User: The target is a helix-turn-helix conjugative transposon-like domain-containing protein from Oscillospiraceae.

Target sequence: MKATYRKVALPPFPVIAAAVNGDPDAVARVVRHYSGYMAVLSMRLSCGSLGSFQFQLDYDLYQRLESKLVAVIFQFHLD

Starting antibody Fv, numbered sequentially along each chain: VH: DVQLQESGPGLVKPSQSLSLTCTVTGYSITSGSDYNWIRQFPGNKLEWMGYIRSSGSTYYNPSLKSRISITRDTSKNQFFLQLNSVTTEDTATYYCAITKGDRSYWGQGTLVTVSA VL: DIVLTQSPTIMSVSPGEKVTLTCSASSSITKYAVYWYQQKPGSSPKVWIYSASNLVSGVPARFSGSGSGTSYSLTISSMEAEDAASYFCLQHSNNLYTFGGGTKLELK

Structure prediction before any mutation:
Amino acid sequence: MKATYRKVALPPFPVIAAAVNGDPDAVARVVRHYSGYMAVLSMRLSCGSLGSFQFQLDYDLYQRLESKLVAVIFQFHLD
Amino acid sequence: DVQLQESGPGLVKPSQSLSLTCTVTGYSITSGSDYNWIRQFPGNKLEWMGYIRSSGSTYYNPSLKSRISITRDTSKNQFFLQLNSVTTEDTATYYCAITKGDRSYWGQGTLVTVSA
Amino acid sequence: DIVLTQSPTIMSVSPGEKVTLTCSASSSITKYAVYWYQQKPGSSPKVWIYSASNLVSGVPARFSGSGSGTSYSLTISSMEAEDAASYFCLQHSNNLYTFGGGTKLELK
Repeated sequence: MKATYRKVALPPFPVIAAAVNGDPDAVARVVRHYSGYMAVLSMRLSCGSLGSFQFQLDYDLYQRLESKLVAVIFQFHLD
Repeated sequence: DVQLQESGPGLVKPSQSLSLTCTVTGYSITSGSDYNWIRQFPGNKLEWMGYIRSSGSTYYNPSLKSRISITRDTSKNQFFLQLNSVTTEDTATYYCAITKGDRSYWGQGTLVTVSA
Repeated sequence: DIVLTQSPTIMSVSPGEKVTLTCSASSSITKYAVYWYQQKPGSSPKVWIYSASNLVSGVPARFSGSGSGTSYSLTISSMEAEDAASYFCLQHSNNLYTFGGGTKLELK
């Protein structure tokens, strides 16, 4: 049968509106709202010095996702 | 295309008021953005003077707050700068600019000289 | 009031060299408040980097921005002649804008 994805709840509309207009505290709130998602998407398996495997955050990938999120915020149109 | 054009007198005497007009085409000044005046001094330093928001709210550089007024005429798609009690230290190139997030649109600038 | 201090005031760099321009804030600001502008002689300034690290569309990939708190930087990985310009940092906090004093970047 069809798979349904659970959507992340949107930030409050006043926060989104302020962020789209460039309010830096509002932008920071939007980024924080999605930070858990970006962190999960940035997890990589790595091998430790003792040969064990563990998930570690790929900081480079996280930063690229964050940068894209900010760019998308400013392309978003409200009406 | 979005275009901004500054206009007004290029020479103003000390103690008088400087008045400039920014005429905007290709962008409505009722759109949610900041409509700024910025000046650049001889020696290249930039100073943000203030803006009017699409709501009509104004925000000014504290160093100018006692002398500056920014207004608009939405029917003409123009916004205005008035700077009172000018001195020779107000000699600068004056820009109008629209800013919103990652975007900015600037006029070409107009030189205003304050001289007796 | 937040003061932005840029150093150095003038920098001369040979082609191909790495360039790092700095901007220091008098108090901590969010990186999403930080912008870099490029200005060439005879032209108005234009936004080059927004939110401290995001390149405006069309800016060459050799440019990057970084920083947090009170310390921000613009880096050019390999200097090219077209990069000679004045660079200004700007912050937008509490509905106010502040420019740094600028760094003039010259080709040696």

Model: The structures and binding effects discussed here are a model's informed guesses, not measurements.

User: What do VH K100E and D102E do in CDR-H3?

Model: They are predicted to destabilize the complex greatly. VH Lys100 and Asp102 originally rest against target Val20 and Phe74, but the variant has no reliable pose. Extra negative charge may suit these nonpolar neighbors poorly.

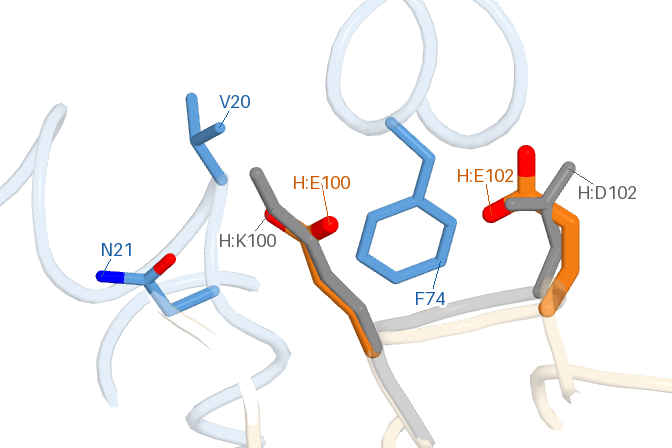
VH K100E and D102E overlaid on the earlier pose near Val20 and Phe74, with old side chains gray, new ones orange and target residues blue. Dashes in these pictures mark polar contacts in a single prediction; the text counts only contacts that most of the models share.

User: How about VH G32Q and VL T30M, in each chain's first CDR?

Model: Predicted stability is essentially unchanged. VH Gln32 hydrogen-bonds to the target's Ala17 backbone and packs against Asn21. VL Met30 extends threonine's contact with target Pro24 to Asp25 and Ala28. The added contacts bring no clear gain, so neither swap stays.

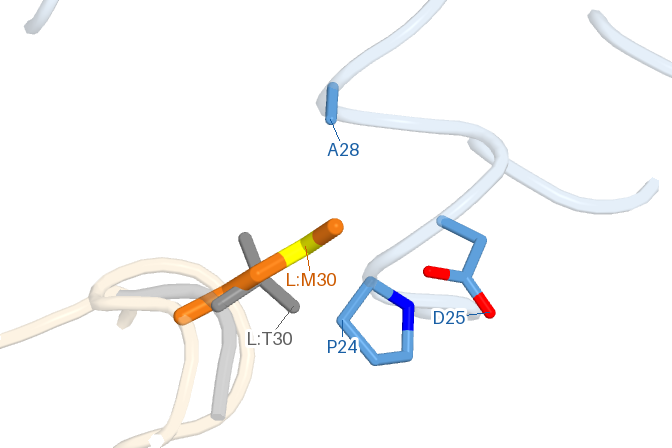
VL T30M beside target Pro24, Asp25 and Ala28.

User: And VH D102V with VL Y32D?

Model: A large destabilization is predicted, with no dependable pose. In CDR-L1, Tyr32 covers target Pro24, Val27, Ala28, Val31 and Val70 and hydrogen-bonds to Glu66. Aspartate would put a like charge near Glu66 and uncover that hydrophobic patch, though the VH swap may contribute.

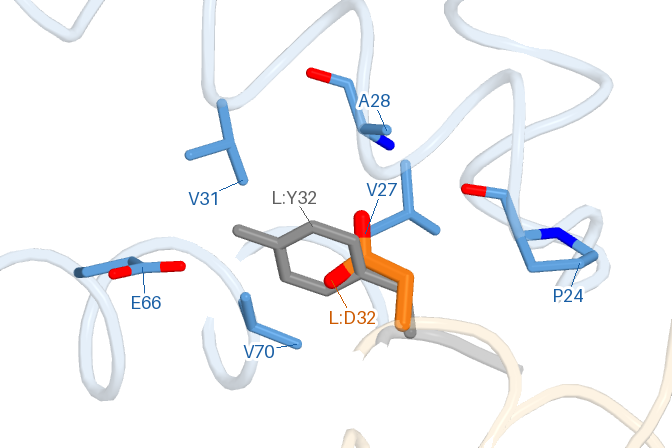
VL Y32D overlaid on the earlier pose near target Val27, Glu66 and Val70.

User: What about VH G32N, D34N and D102S?

Model: These are predicted to stabilize the complex, and all enter the working design. VH Asn32 bonds to the target's Ala17 backbone and packs against Asn21, which glycine only grazes. VH Asn34 adds a hydrogen bond to Asn21, while Ser102 keeps the Phe74 contact. VL Tyr50 gains target Ala71 as VL Thr30 loses Pro24. New hydrogen bonds and less negative charge may both help, but no swap is isolated.

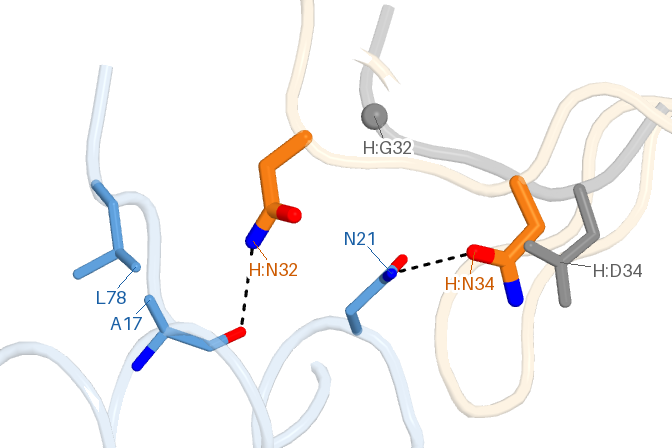
VH G32N and D34N near target Ala17, Asn21 and Leu78.

User: Next, VH N34Y with VL A33V and Y50W?

Model: The set is predicted to destabilize the complex severely, leaving its pose uncertain. VH Asn34's bond to target Asn21 is given up. VL Ala33 sits against target Pro24, and framework Tyr50 against Val70, Ala71 and Phe74, so larger replacements may not fit.

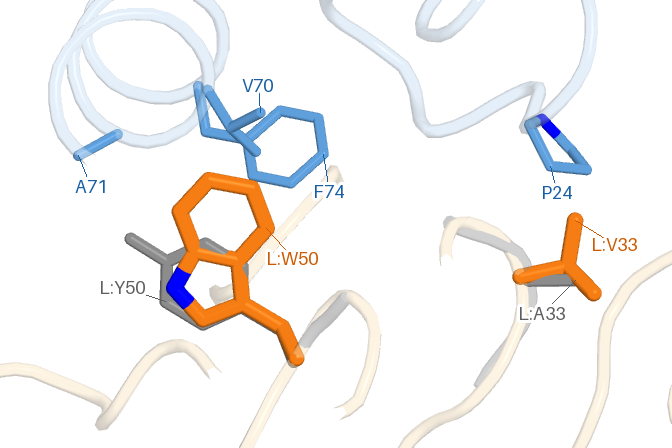
VL Y50W and A33V overlaid on the earlier pose near target Pro24, Val70 and Phe74.

User: Suppose VH N34Y comes with VL Y32F and Y35H instead?

Model: Predicted stability holds level, and the working design stands. VH Tyr34 packs against target Asn21, which now bonds to VH Asn32. VL Phe32 keeps most of the hydrophobic patch without the Glu66 bond, and His35 loses a faint contact with target Gly22. The ring seems more important than its hydroxyl, and the previous step's loss more likely involves its VL swaps.

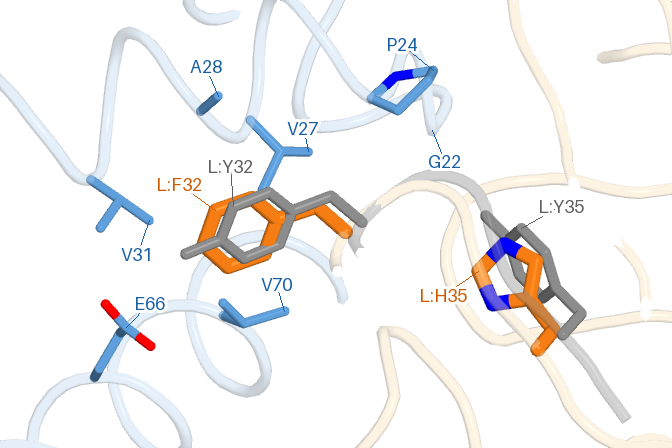
VL Y32F and Y35H near target Gly22, Val27 and Glu66.

User: What happens with VL Y32S and A33S?

Model: They are predicted to destabilize the complex heavily, and no convincing pose emerges. Small, polar serines probably cannot replace the nonpolar packing around target Pro24 and Val27.

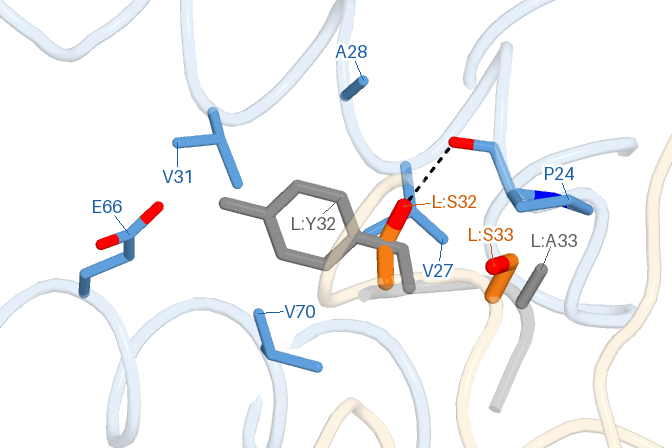
VL Y32S and A33S overlaid on the earlier pose near target Pro24 and Val27.

User: And VH S33N with VL Y32W and Y50R?

Model: The prediction is a major destabilization, without a trustworthy pose. VH Ser33 only brushes target Asn21, whereas both VL tyrosines cover hydrophobic surface. Tryptophan may be too bulky, and arginine too polar.

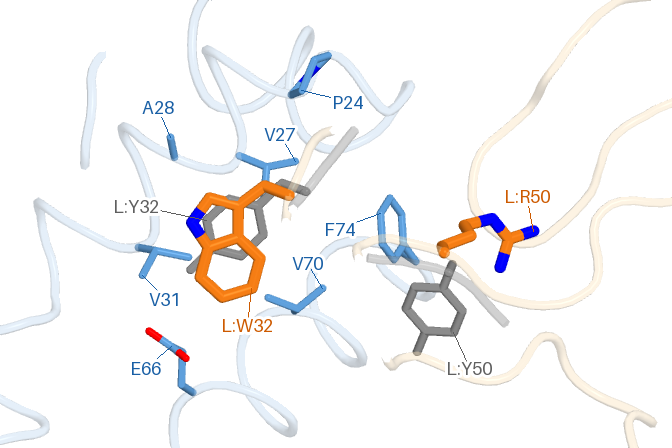
VL Y32W and Y50R overlaid on the earlier pose near target Val27, Val70 and Phe74.

User: What of VL S51Y in CDR-L2 and N95K in CDR-L3?

Model: Together they are predicted to destabilize the complex sharply, with no settled pose. VL Ser51 skims target Val70 and Phe74, and Asn95 skims Asp23. Lysine could complement that aspartate, so crowding by tyrosine is the more tempting explanation, though unproven.

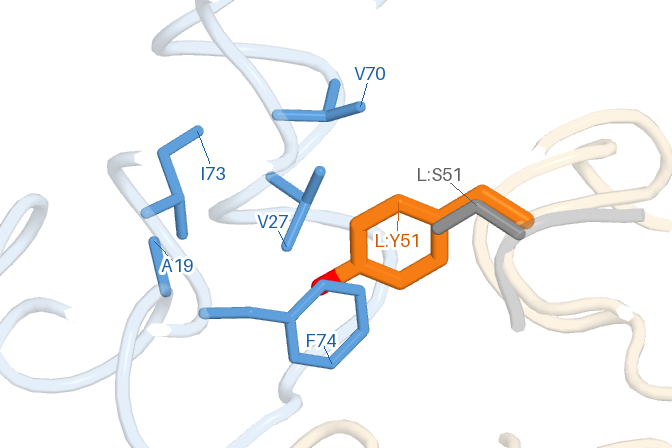
VL S51Y near target Val27, Val70 and Phe74.

User: How do VH N32G and S33G fare with VL I29V?

Model: Stability is predicted to stay about the same, so they are not kept. VH Gly32 loses the bond to target Ala17, but Gly33's backbone bonds to Asn21, perhaps compensating. VL position 29 makes no lasting contact either way.

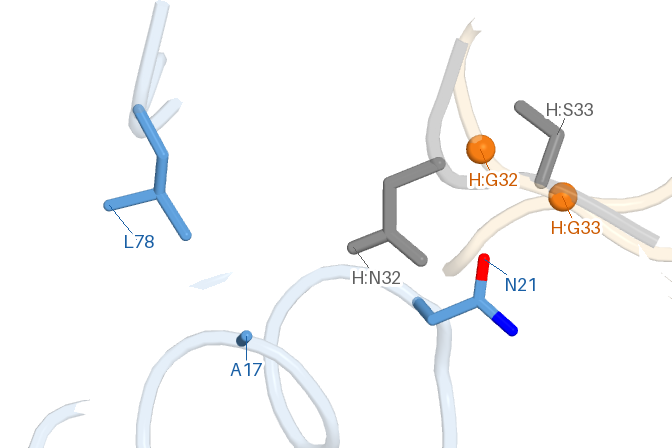
VH N32G and S33G near target Ala17 and Asn21.

User: And VH N32D and S102G with VL Y50R?

Model: These are predicted to destabilize the complex substantially. VH Asp32 bonds to target Asn21, but the Ala17 bond and VH Asn34's bond disappear. VH Gly102 hardly reaches target Phe74. VL Arg50 retains only Phe74, although VL Asn54 picks up Val70 and Ala71. Thinner packing and lost bonds could both matter.

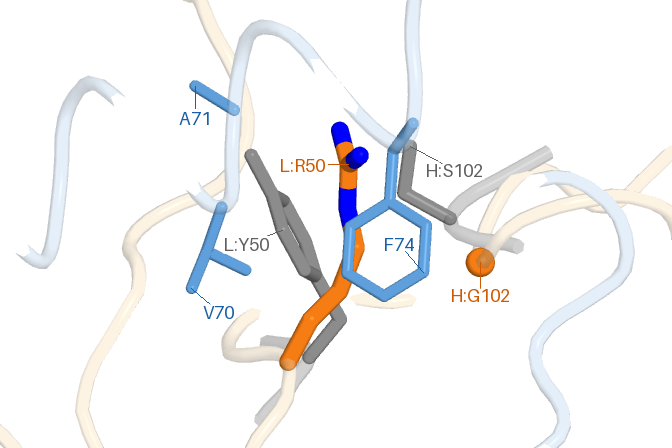
VL Y50R and VH S102G near target Val70, Ala71 and Phe74.

User: What about VH G101M with VL A33M and Y35Q?

Model: They are predicted to destabilize the complex greatly, leaving the pose unresolved. In CDR-H3, Gly101 bonds backbone to backbone with target Asn21. That close approach may leave no room for methionine, as may VL Ala33's spot against target Pro24.

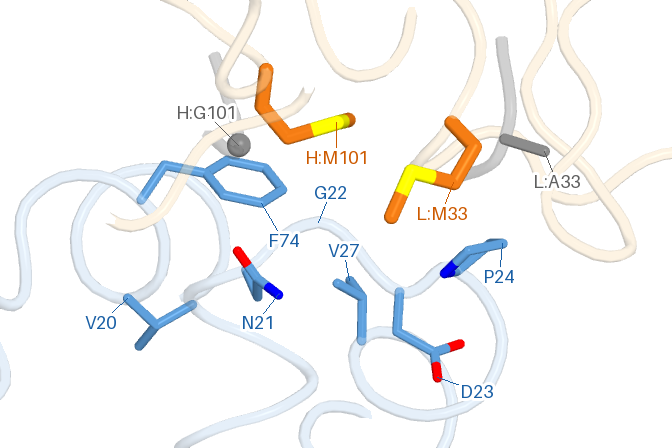
VL A33M and VH G101M overlaid on the earlier pose near target Asn21 and Pro24.

User: Now VL Y32H and Y35L?

Model: A strong destabilization is predicted. VL His32 keeps target Pro24, Val27 and Ala28 but loses Val31, Val70 and Glu66, while Leu35 makes no stable contact. Histidine's smaller, more polar ring probably covers the patch less well than phenylalanine's.

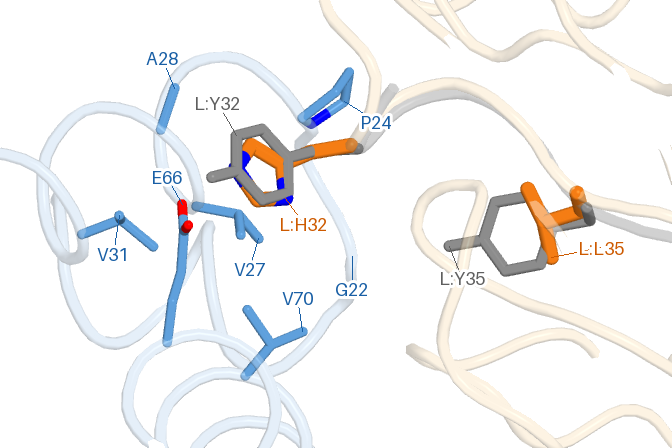
VL Y32H and Y35L near target Gly22, Val31 and Val70.

User: And VH G101D with VL Y35K?

Model: This pair is predicted to destabilize the complex drastically, with no credible pose. Aspartate may disrupt VH Gly101's backbone bond to target Asn21, while lysine brings charge near Gly22. Their effects cannot be separated.

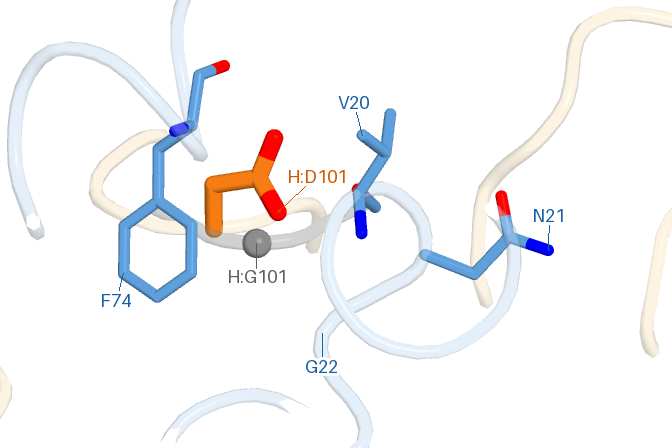
VH G101D overlaid on the earlier pose near target Val20, Asn21 and Gly22.

User: What do VH K100N and VL S51W do?

Model: The complex is predicted to be far less stable, and its pose is unclear. Both original residues touch the target only lightly, VH Lys100 at Val20 and Asn21, VL Ser51 at Val70 and Phe74. Crowding at VL 51 is again plausible, though losing the positive charge could matter too.

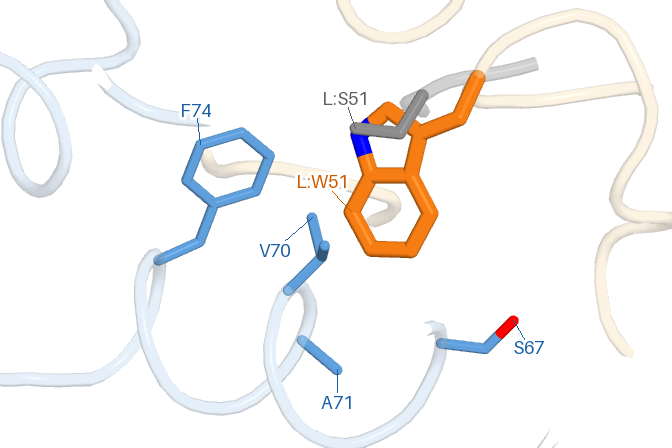
VL S51W near target Ser67, Val70 and Phe74.

User: How about VH K100R with VL H92N?

Model: They are predicted to stabilize the complex, and both are carried forward. VH Arg100 trades lysine's glancing contacts for a hydrogen bond to the target's Phe76 backbone. In CDR-L3, Asn92 keeps histidine's packing on target Pro24 and adds a bond to the Gly22 backbone. Either bond could contribute.

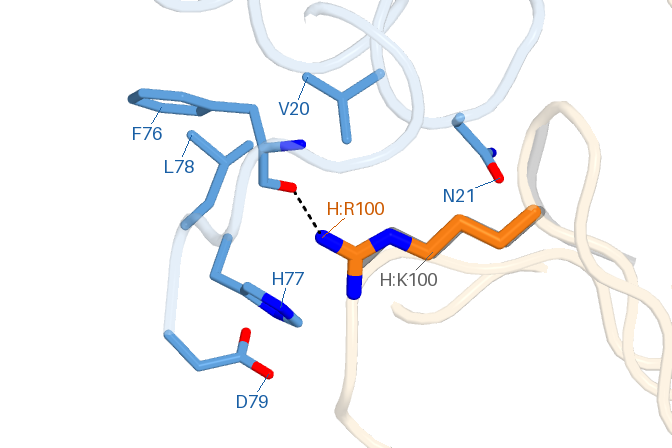
VH K100R near target Val20, Asn21 and Phe76.

User: Which design is best overall, and what does this target want?

Model: The best carries VH G32N, D34N, K100R and D102S with VL H92N. It is predicted to form a much more stable complex than the start, with moderate confidence in its interface.

Final sequences: VH: DVQLQESGPGLVKPSQSLSLTCTVTGYSITSNSNYNWIRQFPGNKLEWMGYIRSSGSTYYNPSLKSRISITRDTSKNQFFLQLNSVTTEDTATYYCAITRGSRSYWGQGTLVTVSA VL: DIVLTQSPTIMSVSPGEKVTLTCSASSSITKYAVYWYQQKPGSSPKVWIYSASNLVSGVPARFSGSGSGTSYSLTISSMEAEDAASYFCLQNSNNLYTFGGGTKLELK

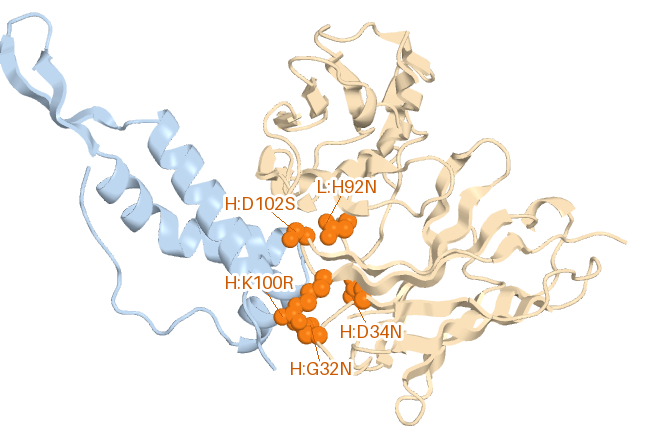
The final complex, with the target pale blue, the binder pale orange and changed side chains as orange spheres.

The predictions favor tyrosine or phenylalanine at VL 32, over the target's Pro24, Val27 and Val31 patch, and tyrosine at VL 50, against Val70 and Phe74. Around these rings they favor hydrogen-bonding side chains: VH Asn32 and Asn34 toward target Ala17 and Asn21, VH Arg100 toward the Phe76 backbone, and VL Asn92 toward Gly22. VL Lys31's salt bridge to target Glu66 and VL Asn54's bonds to Ser67 persist from the start, while small, neutral VH Ser102 meets Phe74.

Since the swaps come in groups, the cautions are inferences: avoid bulk at VH Gly101, VL Ala33 and VL Ser51, added negative charge in CDR-H3, and small or charged replacements for the tyrosines at VL 32 and 50.